# Mutating a minibinder against a CbbQ/NirQ/NorQ C-terminal domain protein

A phenylalanine at the end of a helix stood out in the binding site of this target, a CbbQ/NirQ/NorQ C-terminal domain-containing protein. With an isoleucine, an alanine and a valine, it formed a hydrophobic patch bordered by basic side chains. All structures and binding effects described here were computed rather than measured, and may be mistaken.

Target sequence: MLNEAFLERFPVTFEQEYPSTSIEQKILSKLCSDADFCKRLADWADIIRKTFYDGGIEEIISTRRLVHIVRAYNIFGDKAKAIQVCVNRFDDETKQAFLELYDKVDADFVMPVDETPTV

Starting 74-residue minibinder: VSDKEIKDLKKKLIKLFKKYEKIADEDDREELEDLLDLILTDEDLTYEQLEKLLKYIEKKYEEAVKPEEEEEEQ

In silico complex, binder last:
């Protein structure tokens, strides 16, 4: 029975602190040699957290999930696929918001096309 | 590479995911569920990408099983 309202009202030992963008970038860089991607991911998470506090979305992306994205990137060799792996679990509204925010921190990002017709 | 070979590789991955899911901790299970969802919905994954994923999951599974079985080098 976990939700945001309950977490704020009970003494729960959940992580409320997020590392600075610099620290997150350093963590990711230990797992991935693409420093630019690691920086983009850290900036992305920061913007998502700010948007969450503004009430624009109901979810955040933790450092743990950023690690999952980097691991997927190492496997697939594709930024869009790696991001998609971790955002697909969210509802359509949240997923779309996350993808739009990433597009703002990475001008070269092209959203993957999941609706493929049969050939 | 044929569609049959890709399908067979995805079947191997699904079987391995189900095995690892039973012993994985919560964090690893979440990662695996996301990866599994991608391979089931994404038609653009290549055989090479699926093979790398298989190796990644096999390594994770072997590491999780080793502490339980405790193989001593002797």
């Amino acid at each position: 029975m976990l939700n945001e309202a309950f977490l704020e009202r009970f003494p729960v030992t959940f992580e409320q602190e997020y590392p600075s963008t610099s620290i997150e970038q350093k963590i990711l860089s230990k797992l991935c040699s693409d420093a630019d991607f690691c920086k983009r991911l850290a900036d992305w998470a920061d913007i998502i957290r700010k948007t969450f506090y503004d009430g624009g979305i109901e979810e955040i992306i933790s450092t743990r999930r950023l690690v999952h994205i980097v691991r997927a990137y190492n496997i697939f060799g594709d930024k869009a696929k790696a991001i998609q792996v971790c955002v697909n679990r969210f509802d359509d509204e949240t997923k779309q918001a996350f993808l739009e925010l990433y597009d703002k921190v990475d001008a070269d990002f092209v959203m993957p096309v999941d609706e493929t017709p049969t050939v | 590479v044929s569609d049959k070979e890709i399908k067979d590789l995805k079947k191997k991955l699904i079987k391995l995911f189900k095995k690892y899911e039973k012993i994985a901790d919560e964090d690893d299970r979440e990662e695996l569920e996301d990866l599994l969802d991608l391979i089931l919905t994404d038609e653009d994954l290549t055989y090479e990408q699926l093979e790398k994923l298989l190796k990644y999951i096999e390594k994770k599974y072997e590491e999780a099983v080793k502490p339980e079985e405790e193989e001593e080098e002797q």

That phenylalanine was target F76. The binder's second helix laid leucines against it and faced target R64, R65, R71 and R89 with acidic residues. The following loop reached target K81, and the third helix covered target I75 and F76. Each variant was made from, and compared with, the working design, meaning the best one so far.

## F17Y+L38F+D44T+Y56F

Binder L38 lay against target F76, Q84 and V85, Y56 touched target I75, and D44 grazed target K81. F17, in the first helix, had no stable target contact.

The variant was a better predicted binder and became the working design. F38 extended to target K81, F56 added target R71, and T44 hydrogen-bonded to K81, which lost its salt bridge with binder D42. Y17 stayed off the interface. Broader aromatic coverage may have helped, although no single mutation could be credited.

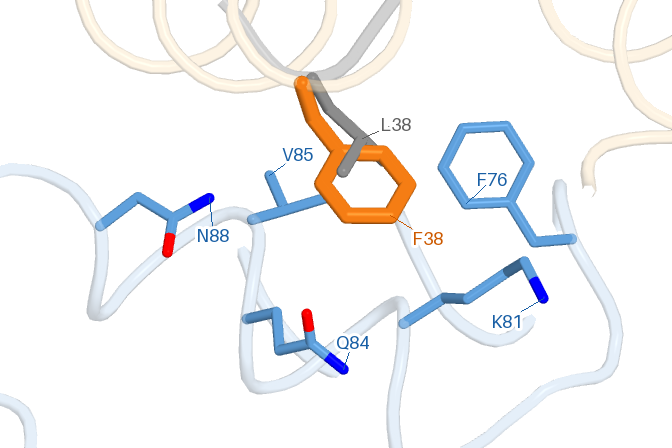
L38F, with the old side chain in gray, the new one in orange, and target F76, K81, Q84, V85 and N88 in blue. Here and below, any dashes link polar atoms that lie close in one sampled model; the discussion ignores those that don't recur across predictions.

## D27K+D34N+L35N+F56Y

On the second helix, D27 and D34 formed salt bridges with target R64 and R89 respectively, and L35 nestled among target A72, F76 and V85. Binder F56 rested against target R71 and I75.

The modelled interface deteriorated sharply. K27 and N35 made only glancing contacts, N34 held target R89 through a neutral hydrogen bond, and Y56 lost target R71. Charge repulsion at position 27 and a polar amide facing the hydrophobic patch were plausible causes.

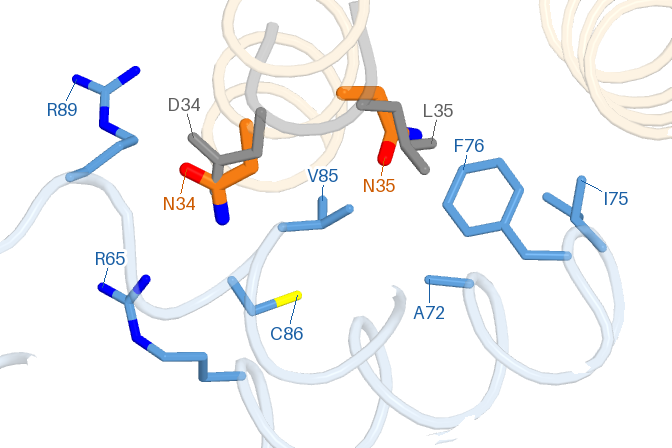
D34N and L35N beside target A72, F76, V85 and R89.

## D34Y+F38W+Q49Y

Binder D34 paired with target R89, F38 spanned target F76, K81, Q84 and V85, and third-helix Q49 hydrogen-bonded to the backbone of target F76.

These mutations were computed to be strongly unfavorable. Y34 touched target H68, C86 and R89 without a salt bridge, W38 lost target K81 and Q84, and Y49 bonded to target D78 instead. Binder D27 and E30 also lost contacts, suggesting that the larger rings disturbed the fit along the helix.

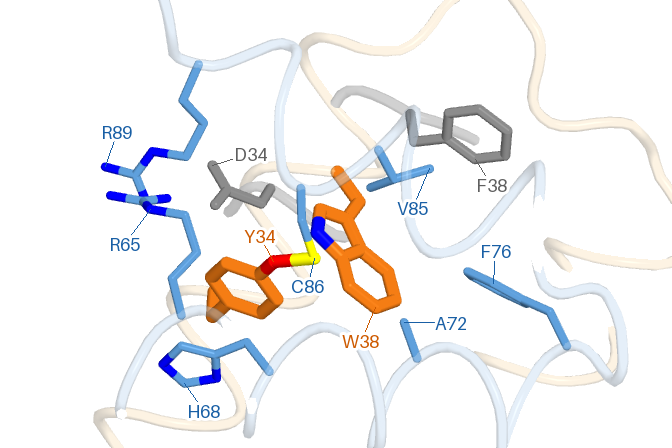
F38W and D34Y with target H68, F76, V85, C86 and R89.

## L45G+L53A

Both binder leucines touched target F76. From the loop, L45 also met target K81, while third-helix L53 met target I75.

The result was a poorer predicted binder. G45 and A53 scarcely reached the target, and new contacts from binder L35, I39 and D42 did not compensate. Shortening the leucines probably removed useful cover around target F76, and glycine may have loosened the loop.

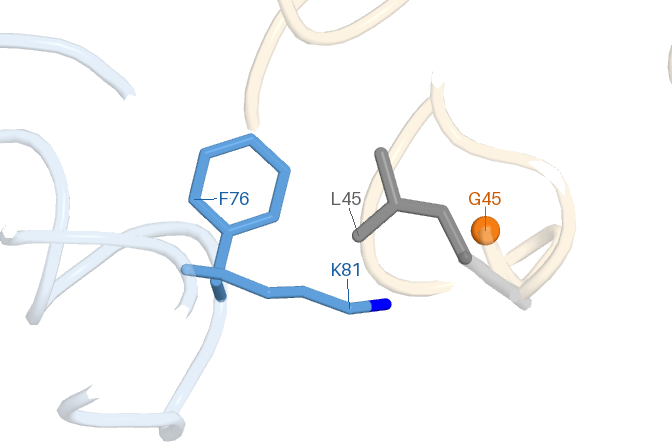
L45G next to target F76 and K81.

## E30M+D34N+L35S

Binder E30 formed salt bridges with target R64 and R65, D34 did so with target R89, and L35 occupied the hydrophobic patch.

Predicted binding was much poorer, and the binder could not be placed reliably, leaving its new contacts unknown. Removing acidic groups and a hydrophobic anchor together may have left too little to hold the second helix against the target.

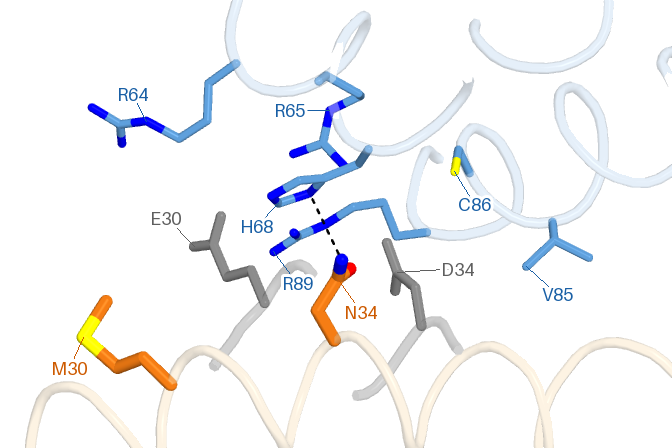
D34N and E30M with target R64, R65, V85 and R89.

## L35R+D42T

L35 sat against target A72, F76 and V85, whereas binder loop residue D42 only brushed target K81.

The pair was computed to be highly unfavorable, and no dependable binding arrangement emerged. Arginine was the likelier culprit, since it would bring a positive charge into a nonpolar spot on an already basic surface, but it was not tested alone.

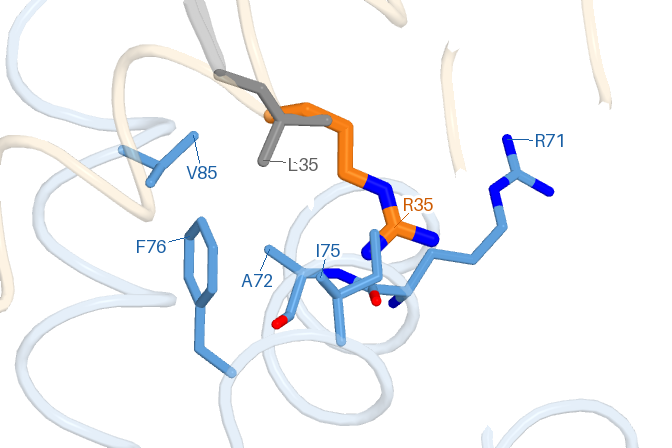
L35R, laid onto the earlier design's pose, near target R71, A72, I75, F76 and V85.

## K52R+E69A

On the binder's third helix, K52 leaned against target I75, while E69 made no lasting target contact.

Predicted binding was essentially unchanged, and the variant was not kept. R52 added hydrogen bonds to the backbone of target I75 and F76, and A69 remained out of contact. Such bonds compete with water, which may explain why adding them brought no evident gain.

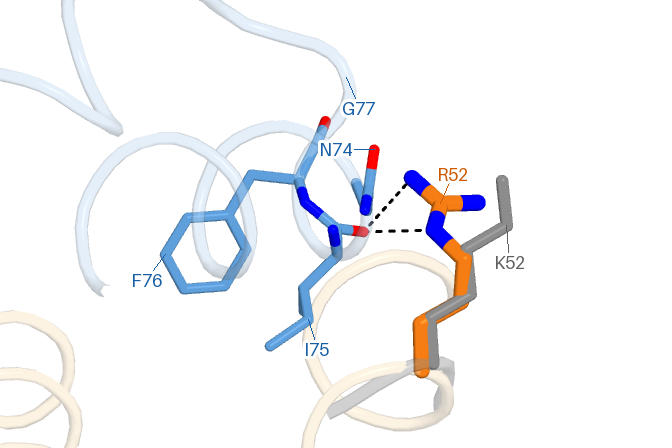
K52R beside target N74, I75, F76 and G77.

## V1H+K52R+E72L

Of these binder residues, only K52 engaged the target, at I75. V1 and E72 lay at opposite ends of the binder chain.

This combination was computed to be favorable and was carried forward. R52 again bonded to the backbone of target I75 and F76, while binder E30 lost its salt bridge to target R64. H1 and L72 made no stable target contacts. Since K52R+E69A had been neutral, the contacts did not explain the gain.

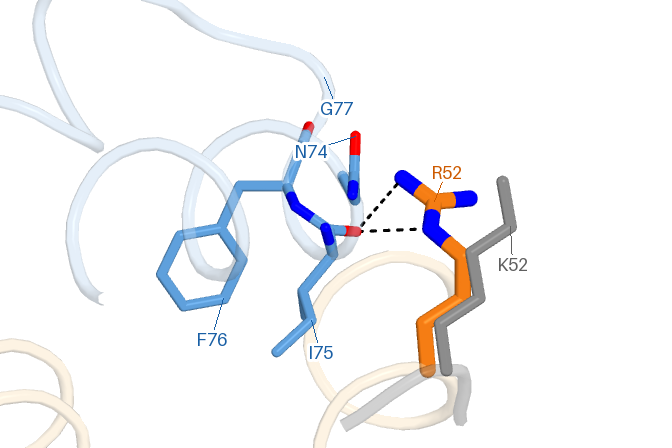
K52R with the target stretch from N74 to G77.

## L13I+P67E

Neither L13, in the binder's first helix, nor P67, in its third, touched the target consistently.

The modelled interface improved, and both mutations entered the working design. The new residues also stayed off the target, but binder E30 regained its salt bridge with target R64. Replacing proline may have steadied the helix, or the extra negative charge may have suited the basic site; neither explanation was isolated.

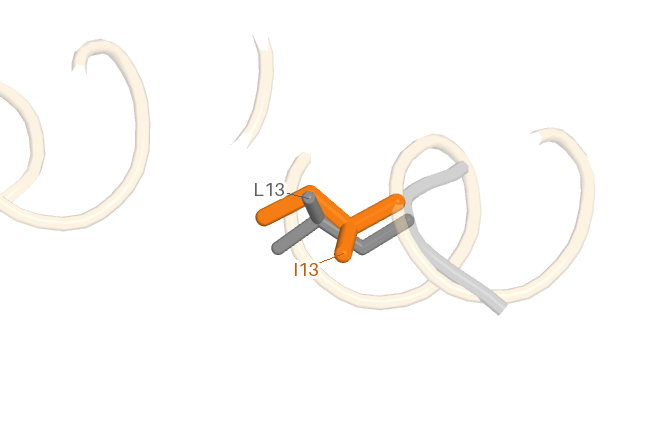
L13I, with no target residue near enough to be drawn.

## D27E+E31G+D34E+F38L

Binder D27 engaged target R64 and H68, E31 engaged target H68 and R71, and D34 paired with target R89. F38 covered the patch around target F76 and V85.

This variant was a poorer predicted binder. E27 lost its hold, G31 hardly touched the target, and L38 gave up target K81, although E34 preserved the salt bridge. The losses at positions 27 and 31 probably contributed, despite new contacts from binder E30.

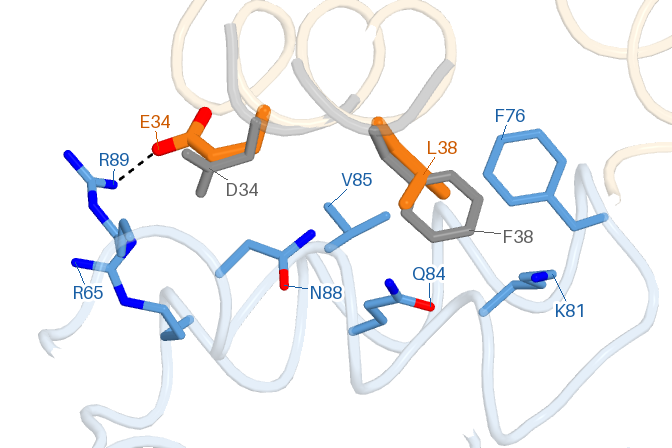
F38L and D34E facing target F76, K81, Q84, V85 and R89.

## R29I+F56Y

Second-helix R29 had no regular partner on the target, and binder F56 lay against target R71 and I75.

The mutations were computed to be roughly neutral and were not retained. I29 stayed uninvolved, and Y56 kept only target I75. Elsewhere, binder D34 gained a salt bridge with target R65 while F38 lost target F76, changes that may have offset each other.

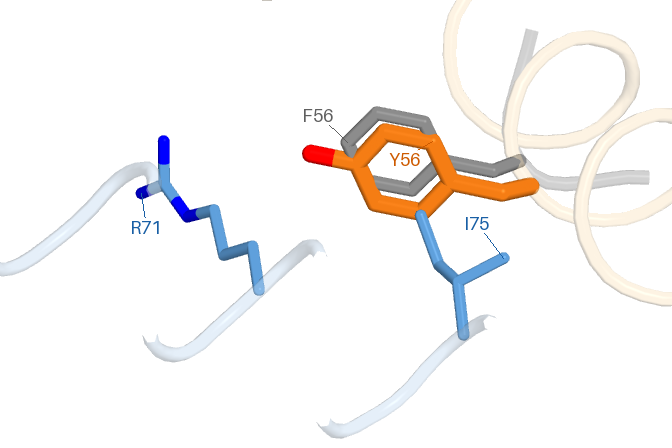
F56Y beside target R71 and I75.

## D25N+F56Y

Binder D25 sat in a loop without stable target contacts, while F56 touched target R71 and I75.

The modelled interface neither improved nor deteriorated appreciably, so the working design stood. N25 found no partner, and Y56 again touched target I75 without R71. This suggested that either ring served at position 56 and that its arginine contact was dispensable.

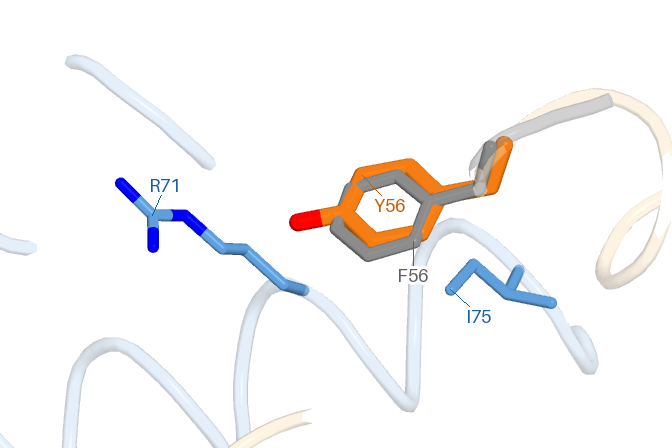
Target R71 and I75 alongside the F56Y mutation.

## D27E+E31K+L35V+F38W

These mutations ran along the second helix, where D27 and E31 paired with target R64 and R71, and L35 and F38 shared target F76 and V85.

The variant was a far poorer predicted binder, with no trustworthy placement on the target. Lysine at position 31 would be expected to repel target R71, and the reshaped hydrophobic pair may have fitted badly, but these effects could not be separated.

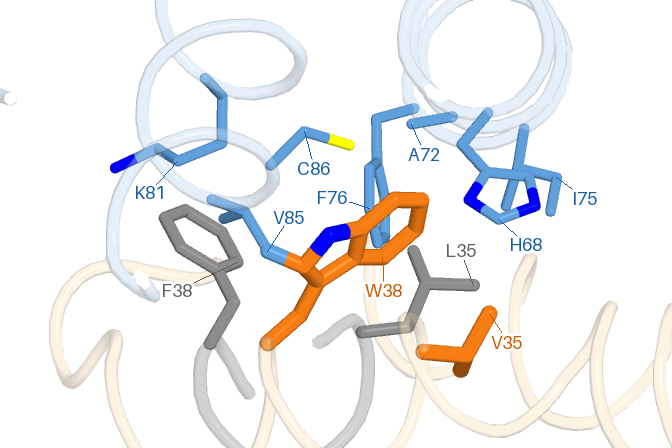
F38W and L35V with target A72, I75, F76, K81 and V85.

## L35I+D42Q+T44K+Q49E

Binder L35 filled the hydrophobic patch, D42 skimmed target K81, T44 hydrogen-bonded to that lysine, and Q49 bonded to the backbone of target F76.

A large deterioration of the modelled interface followed. The binder shifted: I35 now met target R71, Q42 met target R89, and D27 lost target R64 and H68. K44 and E49 both engaged target K81. Isoleucine's different branching, or the rearranged charges around the loop, may have displaced the binder.

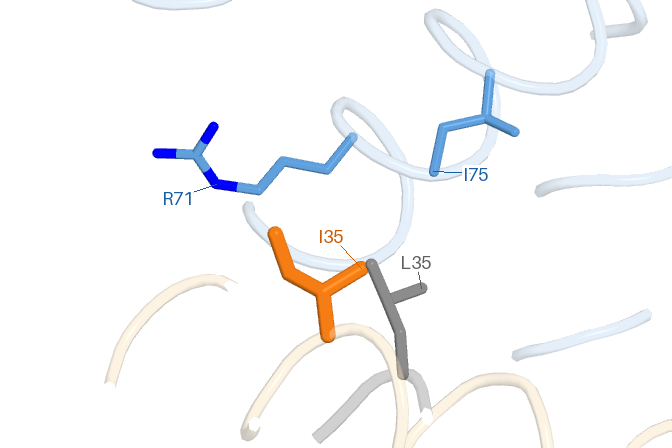
L35I near target R71 and I75, with the old binder laid onto the new pose.

## F38M+Q49L+R52F+F56L

Binder F38 and F56 flanked the hydrophobic patch, while Q49 and R52 hydrogen-bonded to the target backbone at F76 and I75 respectively.

Together the mutations were computed to be very unfavorable, and the binder's position became uncertain. Leucine and phenylalanine side chains could not supply those hydrogen bonds, and the rings at positions 38 and 56 were gone. Hydrophobicity alone was apparently insufficient.

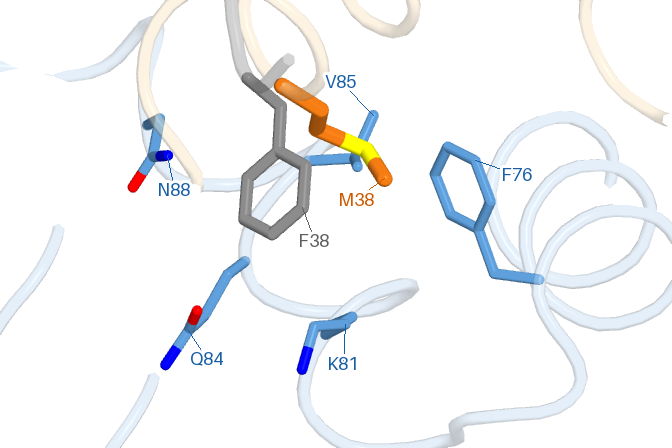
F38M, superimposed on the earlier design's pose, with target F76, K81, Q84, V85 and N88.

## D27K+E30Q+F56D

Binder D27 and E30 shared target R64, with E30 also bridging to target R65. F56 covered target R71 and I75.

Predicted binding fell steeply. K27 still touched target R64, and Q30 kept a backbone hydrogen bond with target R89, but the salt bridges at both positions disappeared. D56 lay against target I75. Lost charge pairing and a carboxylate beside a nonpolar side chain were both likely costs.

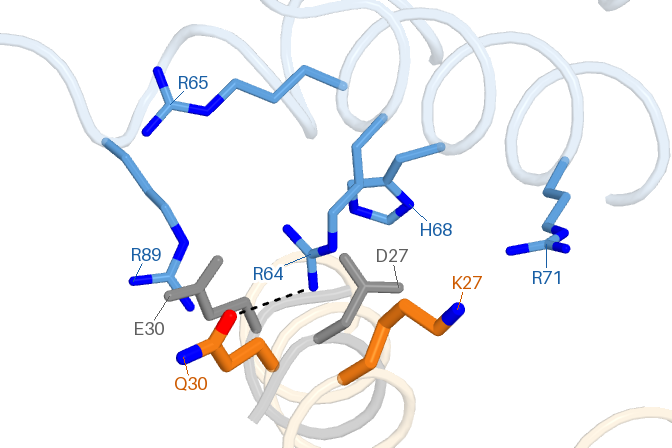
D27K and E30Q among target R64, R65, H68, R71 and R89.

## E31V+R52L+L53G

E31 formed a salt bridge with target R71, R52 bonded to the backbone of target I75, and L53 rested on target I75 and F76.

The modelled interface deteriorated markedly. V31 kept its neighbors without the charge pairing, L52 touched target F76 without a hydrogen bond, and G53 made little contact. Binder D28 and D34 gained salt bridges, which apparently could not offset those losses. Glycine may also have weakened the third helix.

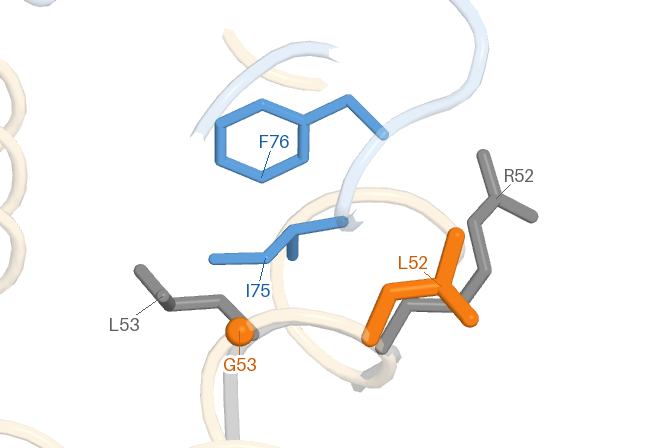
R52L and L53G by target I75 and F76, with the old binder superimposed on the new pose.

## E30D+D34F+L35W

Binder E30 reached target R64 and R65, D34 paired with target R89, and L35 fitted among target A72, F76 and V85.

This was a much poorer predicted binder. F34 and W35 spread across more of the target, but position 34 lost its salt bridge, the shorter D30 held only target R65, and binder F38 left target F76. The added bulk probably spoiled the existing fit even as it created contacts.

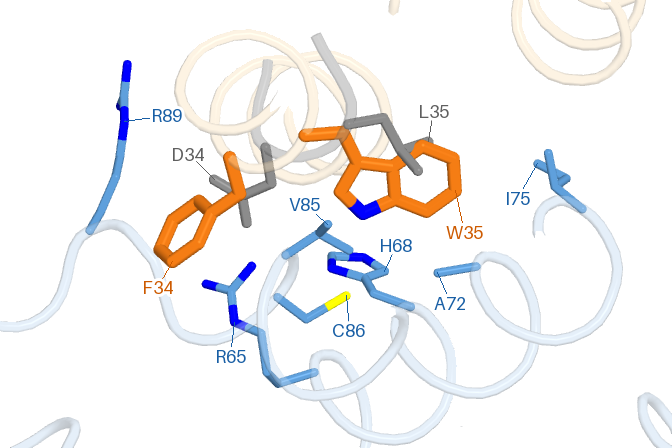
L35W and D34F against target R65, A72, I75, V85, C86 and R89.

## F38W+L53V

Binder F38 contacted target F76, K81, Q84 and V85, and L53 contacted target I75 and F76.

The pair was computed to be unfavorable. W38 reached target N88 but left F76, V53 lost target I75, and binder L35 lost target A72 and V85. Looser coverage of the hydrophobic patch seemed to outweigh new salt bridges from binder E30 and D34.

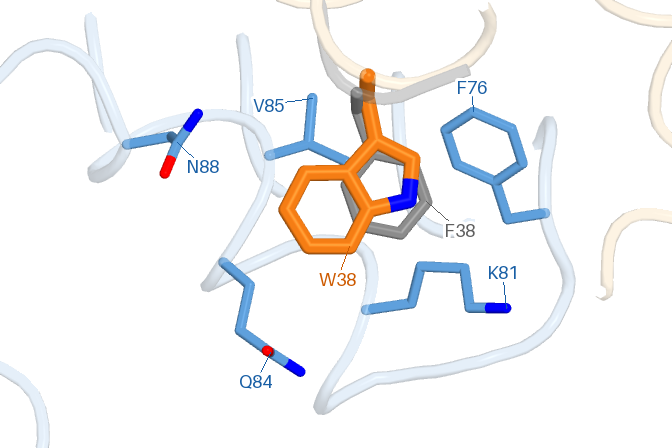
F38W beside target F76, K81, Q84, V85 and N88.

## The final design and what the predictions favored

The best design overall was the one reached with L13I+P67E, which also carried F17Y+L38F+D44T+Y56F and V1H+K52R+E72L. It was a far better predicted binder than the starting design, with a confidently modelled interface.

Final sequence: HSDKEIKDLKKKIIKLYKKYEKIADEDDREELEDLLDFILTDETLTYEQLERLLKFIEKKYEEAVKEEEEELEQ

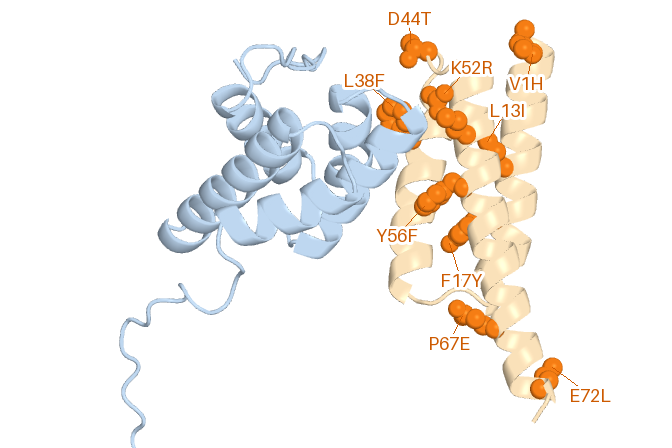
The whole final complex, with the target in pale blue, the binder in pale orange, and side chains that differ from the start as orange spheres.

The predictions favored closely fitted hydrophobic cover over target A72, I75, F76 and V85. On the binder, this meant leucines at 35, 45 and 53, phenylalanine at 38, and phenylalanine or tyrosine at 56. Every variant that replaced L35 was a much poorer predicted binder, though each carried other mutations too.

Beside that patch, they favored an acidic stripe along the second helix: D27 facing target R64 and H68, E30 facing target R64 and R65, E31 facing target R71, and D34 facing target R89. Polar side chains completed the rim, with T44 bonding to target K81, and Q49 and R52 to the target backbone at F76 and I75. Some gains came with mutations away from the interface, for reasons that remained unclear.

Because mutations always came in groups, the warnings applied most firmly to combinations. The predictions argued against neutralizing or reversing the acidic stripe, placing polar residues at binder position 35, shrinking the leucines at 45 and 53, and crowding the site with aromatics at 34 or tryptophan at 35 or 38.